# Side-chain requirements of a nanobody modelled against archaeal L7Ae

The starting design is a 126-residue nanobody (VHH) that sits against a largely helical face of its target, the archaeal 50S ribosomal protein L7Ae. All structures and effects on binding described here are computed predictions, not measurements.

Target sequence: MSAAHVRFETPADLNDQTYEMIKLVRESGRIKKGSNEVTKSAERGQAKMVIMAEDVNPPELLAHIPLICEEKGIPYAYVTSQQYLAAESGLPDGSRTASIAIIEVGSSANEAFAEIVANVEKLKA

Starting nanobody: DVQLVESGGGLVQAGGSLRLSCAASGFTVSDYNMYWGRQAPGKGREWVSGIYIVGDITAYASSVKGRFTISRDNAKNTLYLQMNNLKPEDTALYYCVKRTVIRDSGGLPFEVYNYWGQGTQVTVSS

Residues are numbered sequentially along each chain, not by an antibody scheme. The binder's CDR3 lies along the target helix bearing Leu67, Glu70 and Glu71, while CDR1 and CDR2 meet the adjoining loop around Gly73. CDR2 and framework Trp47 also cover the target's C-terminal helix, around Val117, Ala118 and Glu121. Each step applies one or more swaps to the current lead, the best design so far, and is compared with it.

## 1. V101K

Binder Val101, in CDR3, rests against target Glu70 and Glu71. With lysine in its place, the design scores far below the starting one. No reliable pose emerges. Although the charges look complementary, the site may suit a compact side chain better than a long, flexible one.

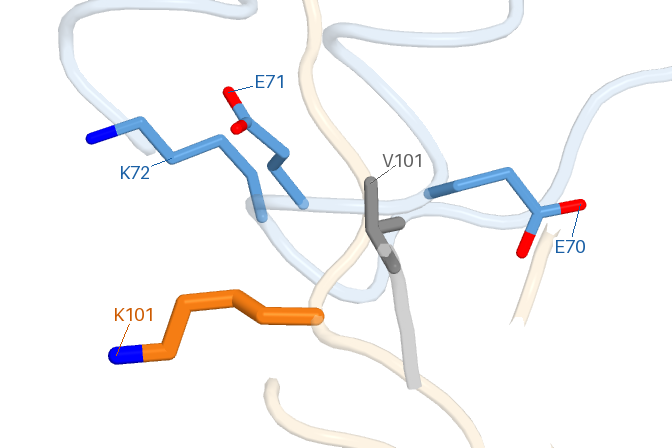
V101K laid onto the earlier pose near target Glu70, Glu71 and Lys72, with the old side chain gray, the new one orange and target residues blue. Here and below, any dashes link polar atoms that lie close in one sampled model; a bond that most other predictions lack is treated as absent in the text.

## 2. V101I + P109Y

This step enlarges binder Val101, beside the target glutamates, and Pro109, which touches target Leu67. The pair falls far below the current lead, and its placement is uncertain. Crowding or a change in CDR3 shape is plausible, but neither swap can be blamed alone.

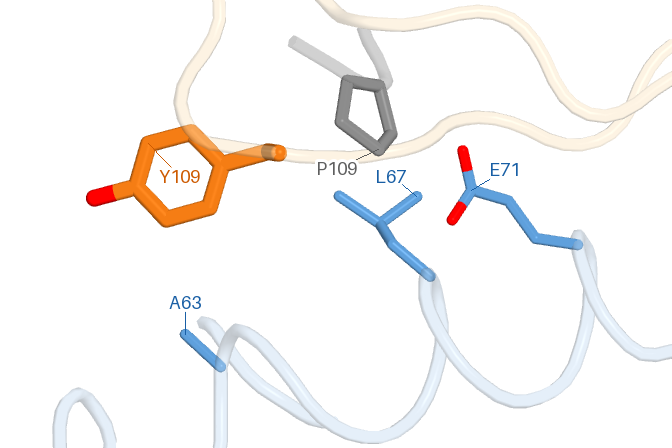
P109Y laid onto the earlier pose, with target Ala63, Leu67 and Glu71.

## 3. A59L

Leucine replaces Ala59 of CDR2, whose methyl group lies against target Val117 and Ala118. The variant scores far below the current lead and finds no dependable pose. The binder probably approaches this helix too closely to admit a larger side chain.

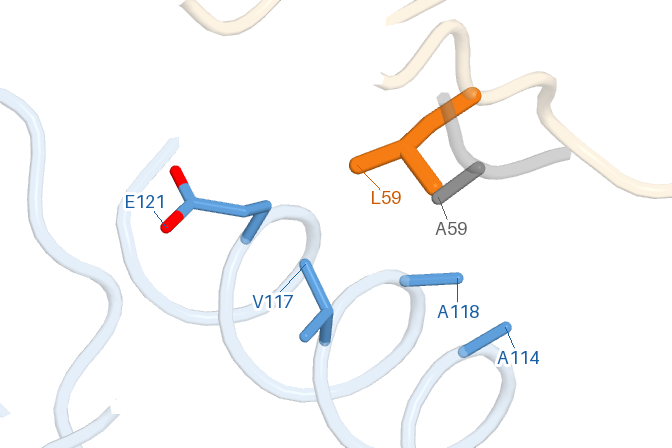
A59L beside target Ala114, Val117, Ala118 and Glu121.

## 4. I53A

Ile53 of CDR2 contacts target Lys72 and Gly73. Trimming it to alanine puts the design below the current lead. The docking becomes uncertain, perhaps because a methyl group is too short to cover this turn of the target.

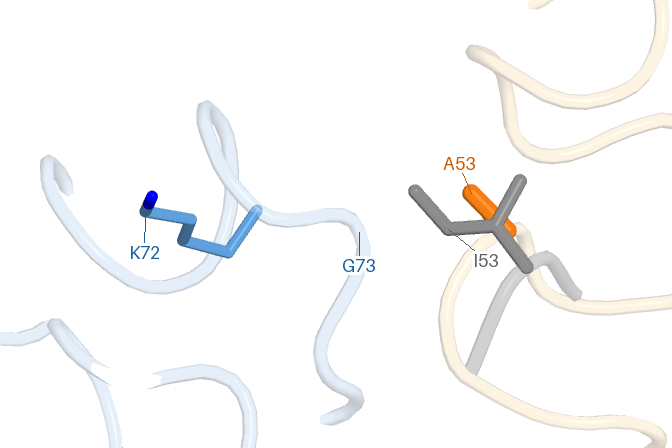
I53A beside target Lys72 and Gly73.

## 5. A59I + R99E

Binder Ala59, against target Val117 and Ala118, changes together with Arg99 of CDR3. The arginine forms a salt bridge with target Glu70 and a hydrogen bond to the backbone of target Lys124, despite lying near that lysine's positive charge. The result is far below the current lead, with no settled pose. Bulk at position 59 and repulsion from Glu70 could each contribute.

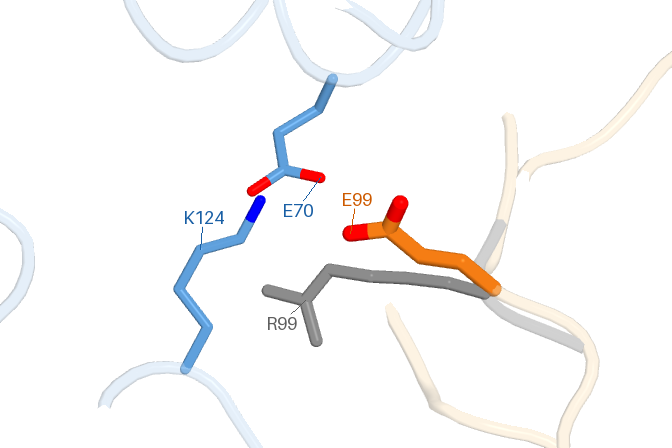
R99E laid onto the earlier pose, with target Glu70 and Lys124.

## 6. N33H + V101N

Asn33 of CDR1 hydrogen-bonds to the backbone of target Gly73, and binder Val101 leans on target Glu70 and Glu71. Swapping both leaves the design far below the current lead. The complex is not confidently placed, so a poorly fitting ring at 33 cannot be distinguished from lost nonpolar packing at 101.

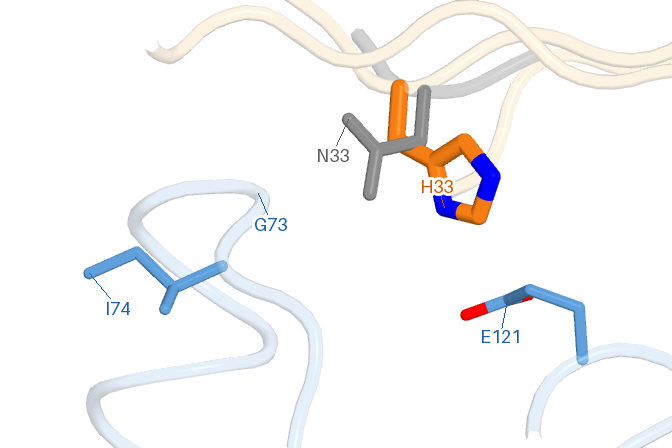
N33H beside target Gly73, Ile74 and Glu121.

## 7. Y52H + R99P

Tyr52 of CDR2 lies on target Val117 and Glu121, while binder Arg99 pairs with target Glu70. The double swap scores far below the current lead and yields no trustworthy pose. Histidine offers less packing surface, and proline removes the charge while constraining the backbone; either might be responsible.

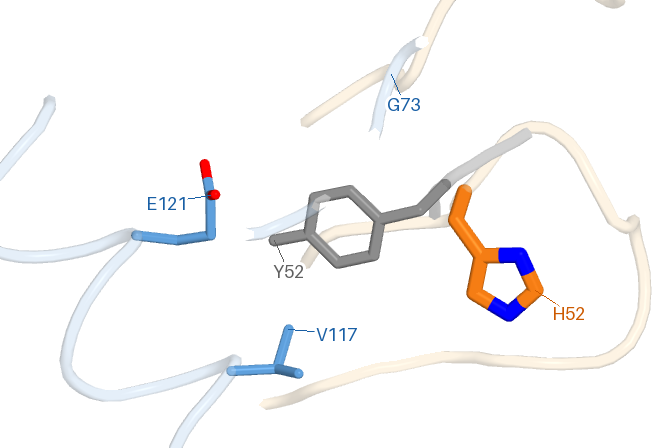
Y52H laid onto the earlier pose, with target Gly73, Val117 and Glu121.

## 8. R99I

Here binder Arg99, the partner of target Glu70 and Lys124, alone becomes isoleucine. This scores below the current lead. No clear binding mode remains, suggesting that nonpolar bulk cannot replace the arginine's reach and charge.

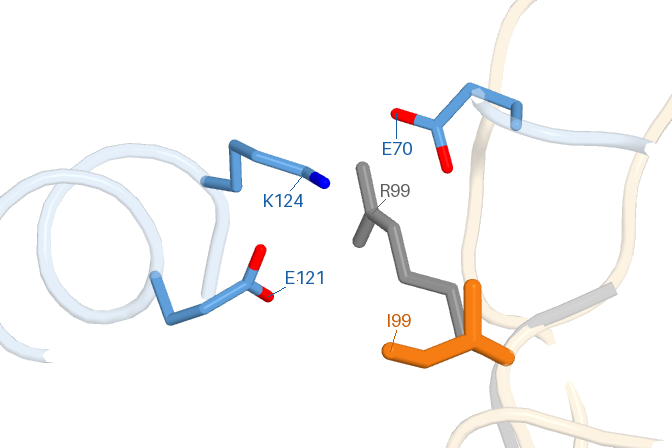
R99I laid onto the earlier pose, with target Glu70, Glu121 and Lys124.

## 9. N33Y

Tyrosine takes the place of binder Asn33, which bonds to the backbone of target Gly73. The design comes in below the current lead, without a reliable pose. An aromatic ring may be too large so near the target loop.

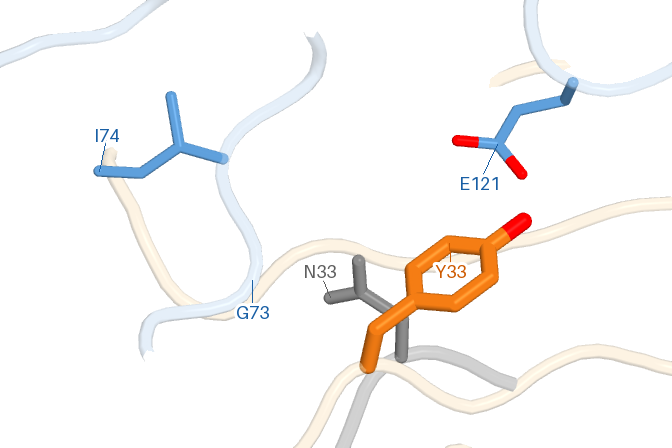
N33Y beside target Gly73, Ile74 and Glu121.

## 10. N33L + P109S

Binder Asn33, on target Gly73, and Pro109, on target Leu67, change together. The variant scores about level with the current lead and is not kept.

Leu33 only grazes target Glu121, and Ser109 makes no lasting contact. Binder Ile57, Arg103 and Leu108 gain packing on target Lys48, Leu67 and His64, respectively, while binder Ile53, Val101 and Val112 lose it on Lys72, Glu71 and Glu70. These shifts may offset one another, and neither the asparagine's hydrogen bond nor the proline appears indispensable.

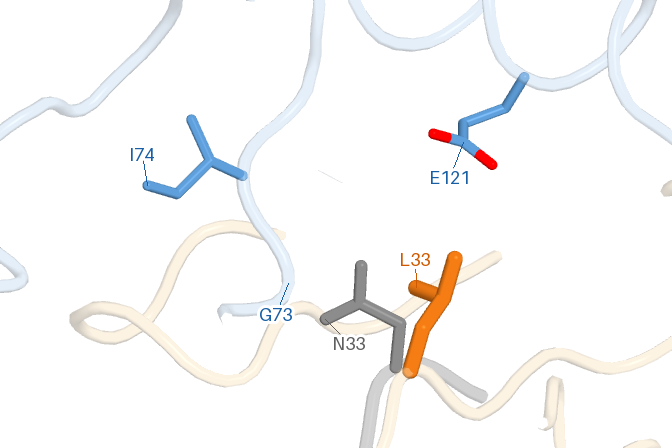
N33L beside target Gly73, Ile74 and Glu121.

## 11. D104L

Asp104 of CDR3 has no persistent contact with the target. With leucine there, the design scores above the current lead and replaces it.

Leu104 makes no stable contact either, but its surroundings shift. Binder Arg103 now meets target Leu67, Leu108 meets His64, and Phe110 meets Arg7. Binder Ile53 and Val101 let go of target Lys72 and Glu71, and Arg99 loses its hydrogen bond to the Lys124 backbone. The benefit is presumably indirect, arising from a different loop shape or from less negative charge on a loop that faces an acidic helix.

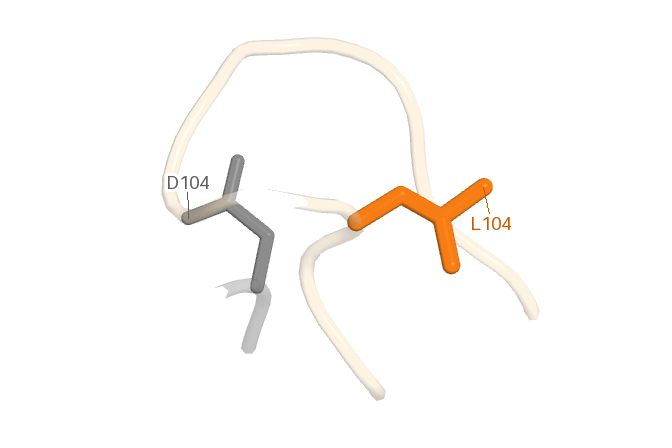
D104L, with no target residue close enough to be drawn.

## 12. R99E

In the current lead, which now carries D104L, binder Arg99 still pairs with target Glu70 and touches Lys124. Reversing its charge sends the design far below the current lead. No credible pose results. Repulsion from Glu70, in place of a salt bridge, probably outweighs any attraction to Lys124.

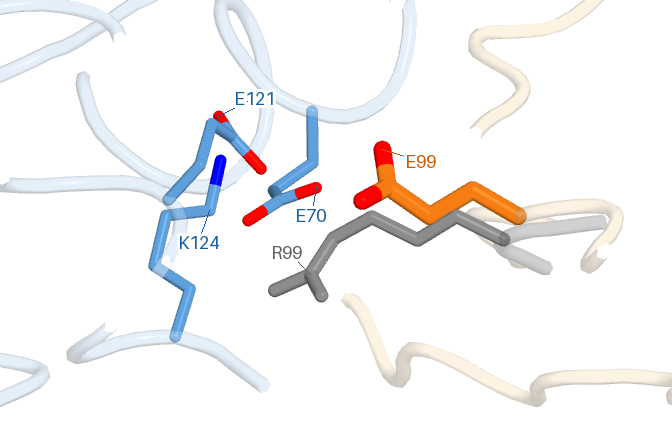
R99E laid onto the earlier pose, with target Glu70, Glu121 and Lys124.

## 13. F110Y

Phe110 of CDR3 nestles among target Arg7, Pro66, Leu67 and Glu70. Tyrosine, which adds only a hydroxyl, scores below the current lead. The ring keeps Arg7 and Leu67 but loses Pro66 and Glu70, although binder Val101 regains target Glu71. The polar tip likely keeps the ring from seating fully.

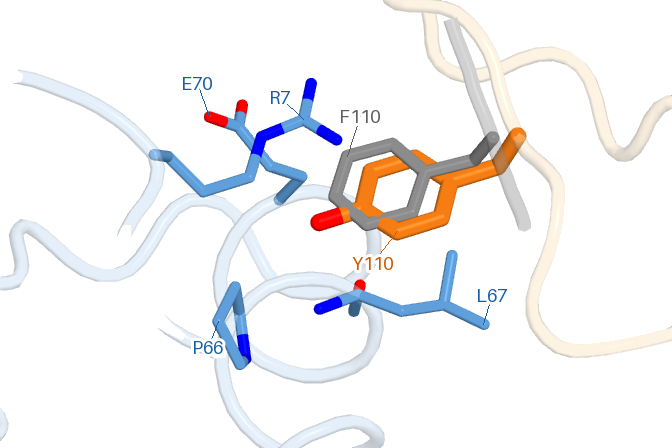
F110Y among target Arg7, Pro66, Leu67 and Glu70.

## 14. L108F

Phenylalanine replaces Leu108 of CDR3, which touches target His64. The score is essentially unchanged, and leucine stays. The ring spreads over target Ala63, His64 and Leu67, but this wider coverage brings no predicted gain in binding, for reasons the contacts do not reveal.

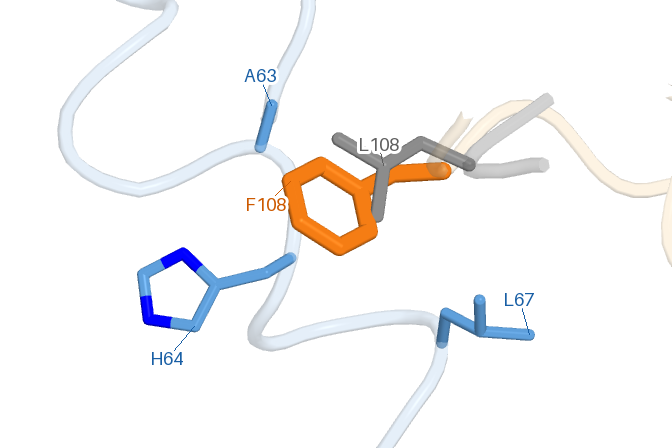
L108F beside target Ala63, His64 and Leu67.

## 15. I53Q

Binder Ile53, now touching only target Gly73, becomes glutamine. The design scores on a par with the current lead and is set aside. Gln53 reaches target Lys72 as well as Gly73, while neighbouring binder Val54 loses target Lys48 and Ile74. Gain and loss may cancel, and the contrast with alanine suggests that adequate size matters more here than polarity.

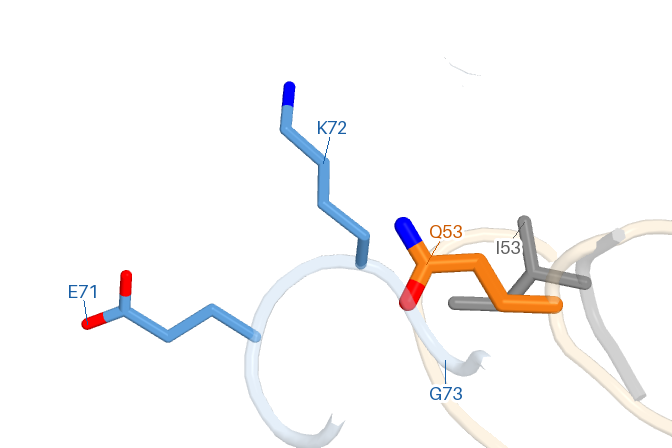
I53Q beside target Glu71, Lys72 and Gly73.

## 16. R103L

Arg103 of CDR3 lies against target Leu67 and forms a salt bridge with Glu71. The leucine variant scores below the current lead. It retains the Leu67 contact, and the backbone of binder Phe110 gains a hydrogen bond to target Arg7, but the salt bridge is gone. That charge pair is probably the arginine's main contribution.

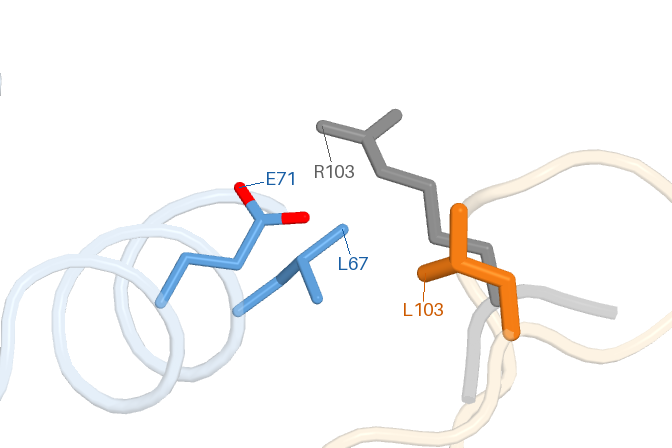
R103L beside target Leu67 and Glu71.

## 17. R99H

Histidine replaces binder Arg99 between target Glu70 and Lys124. The design lands far below the current lead and cannot be placed with confidence. Shorter and mostly uncharged, histidine is unlikely to sustain the Glu70 salt bridge, a shortcoming it shares with glutamate, proline and isoleucine.

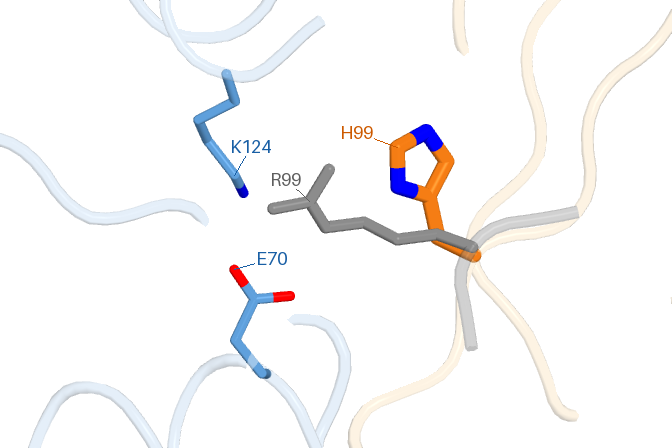
R99H laid onto the earlier pose, with target Glu70 and Lys124.

## 18. I53V + V54Q

In CDR2, Ile53 touches target Gly73, and Val54 rests on target Lys48 and Ile74. Together the swaps score far above the current lead, and both are kept.

Val53 preserves the Gly73 contact. Gln54 hydrogen-bonds to the backbone of target Gly45 and Ala47 and also to Lys48, which gains a salt bridge with binder Asp56. An amide that both donates and accepts hydrogen bonds suits an exposed loop backbone, so this network is the likely source of the gain, although neither swap is tested alone.

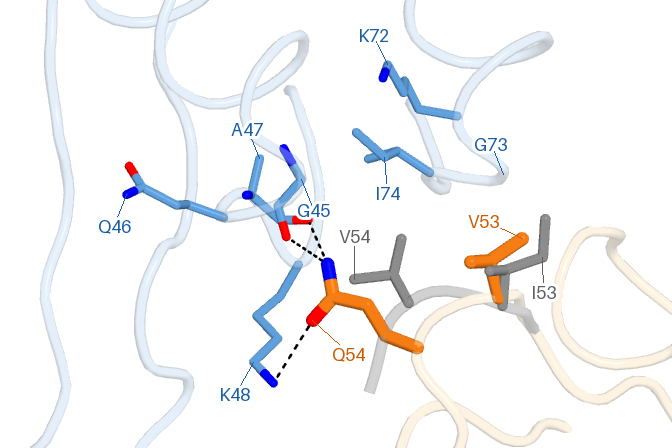
I53V + V54Q with target Gly45, Gln46, Ala47, Lys48, Lys72, Gly73 and Ile74.

## The resulting design and what the target favors

The best design carries I53V + V54Q + D104L. It scores far above the start, and its interface is predicted with confidence.

Final nanobody: DVQLVESGGGLVQAGGSLRLSCAASGFTVSDYNMYWGRQAPGKGREWVSGIYVQGDITAYASSVKGRFTISRDNAKNTLYLQMNNLKPEDTALYYCVKRTVIRLSGGLPFEVYNYWGQGTQVTVSS

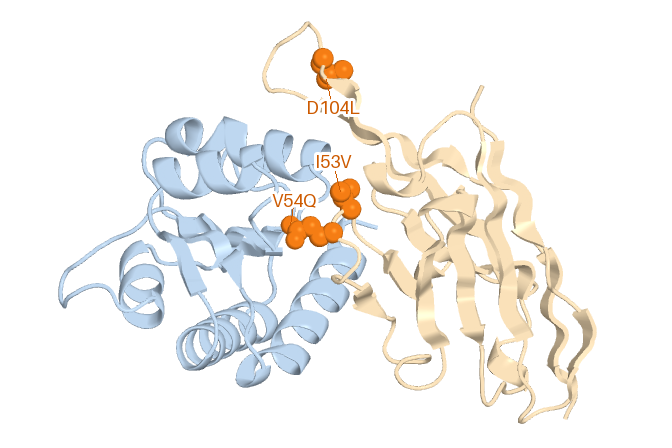
The whole final complex, with the target pale blue, the binder pale orange and the side chains changed by I53V + V54Q + D104L as orange spheres.

In CDR3, the predictions favor arginines at 99 and 103 to pair with target Glu70 and Glu71, a compact valine at 101, and phenylalanine at 110 against target Pro66 and Leu67. Position 108 accepts leucine or phenylalanine, and leucine is preferred to aspartate at 104, even without direct contact.

In CDR2, they favor glutamine at 54, tested with valine at 53, and aspartate at 56, forming a polar network around target Lys48. Binder Tyr35, Trp47, Tyr52, Ile57 and a small Ala59 cover the target's C-terminal helix. Both tyrosines hydrogen-bond to target Glu121, and framework Lys65 pairs with target Glu115, though of these helix-facing residues only Ala59 is varied alone.

The predictions disfavor replacing either arginine, adding bulk at 59, shrinking 53 to alanine, or placing tyrosine at 33 or 110. Lysine at 101 is also disfavored, which suggests that this acidic surface rewards positive charge only where the side chain fits.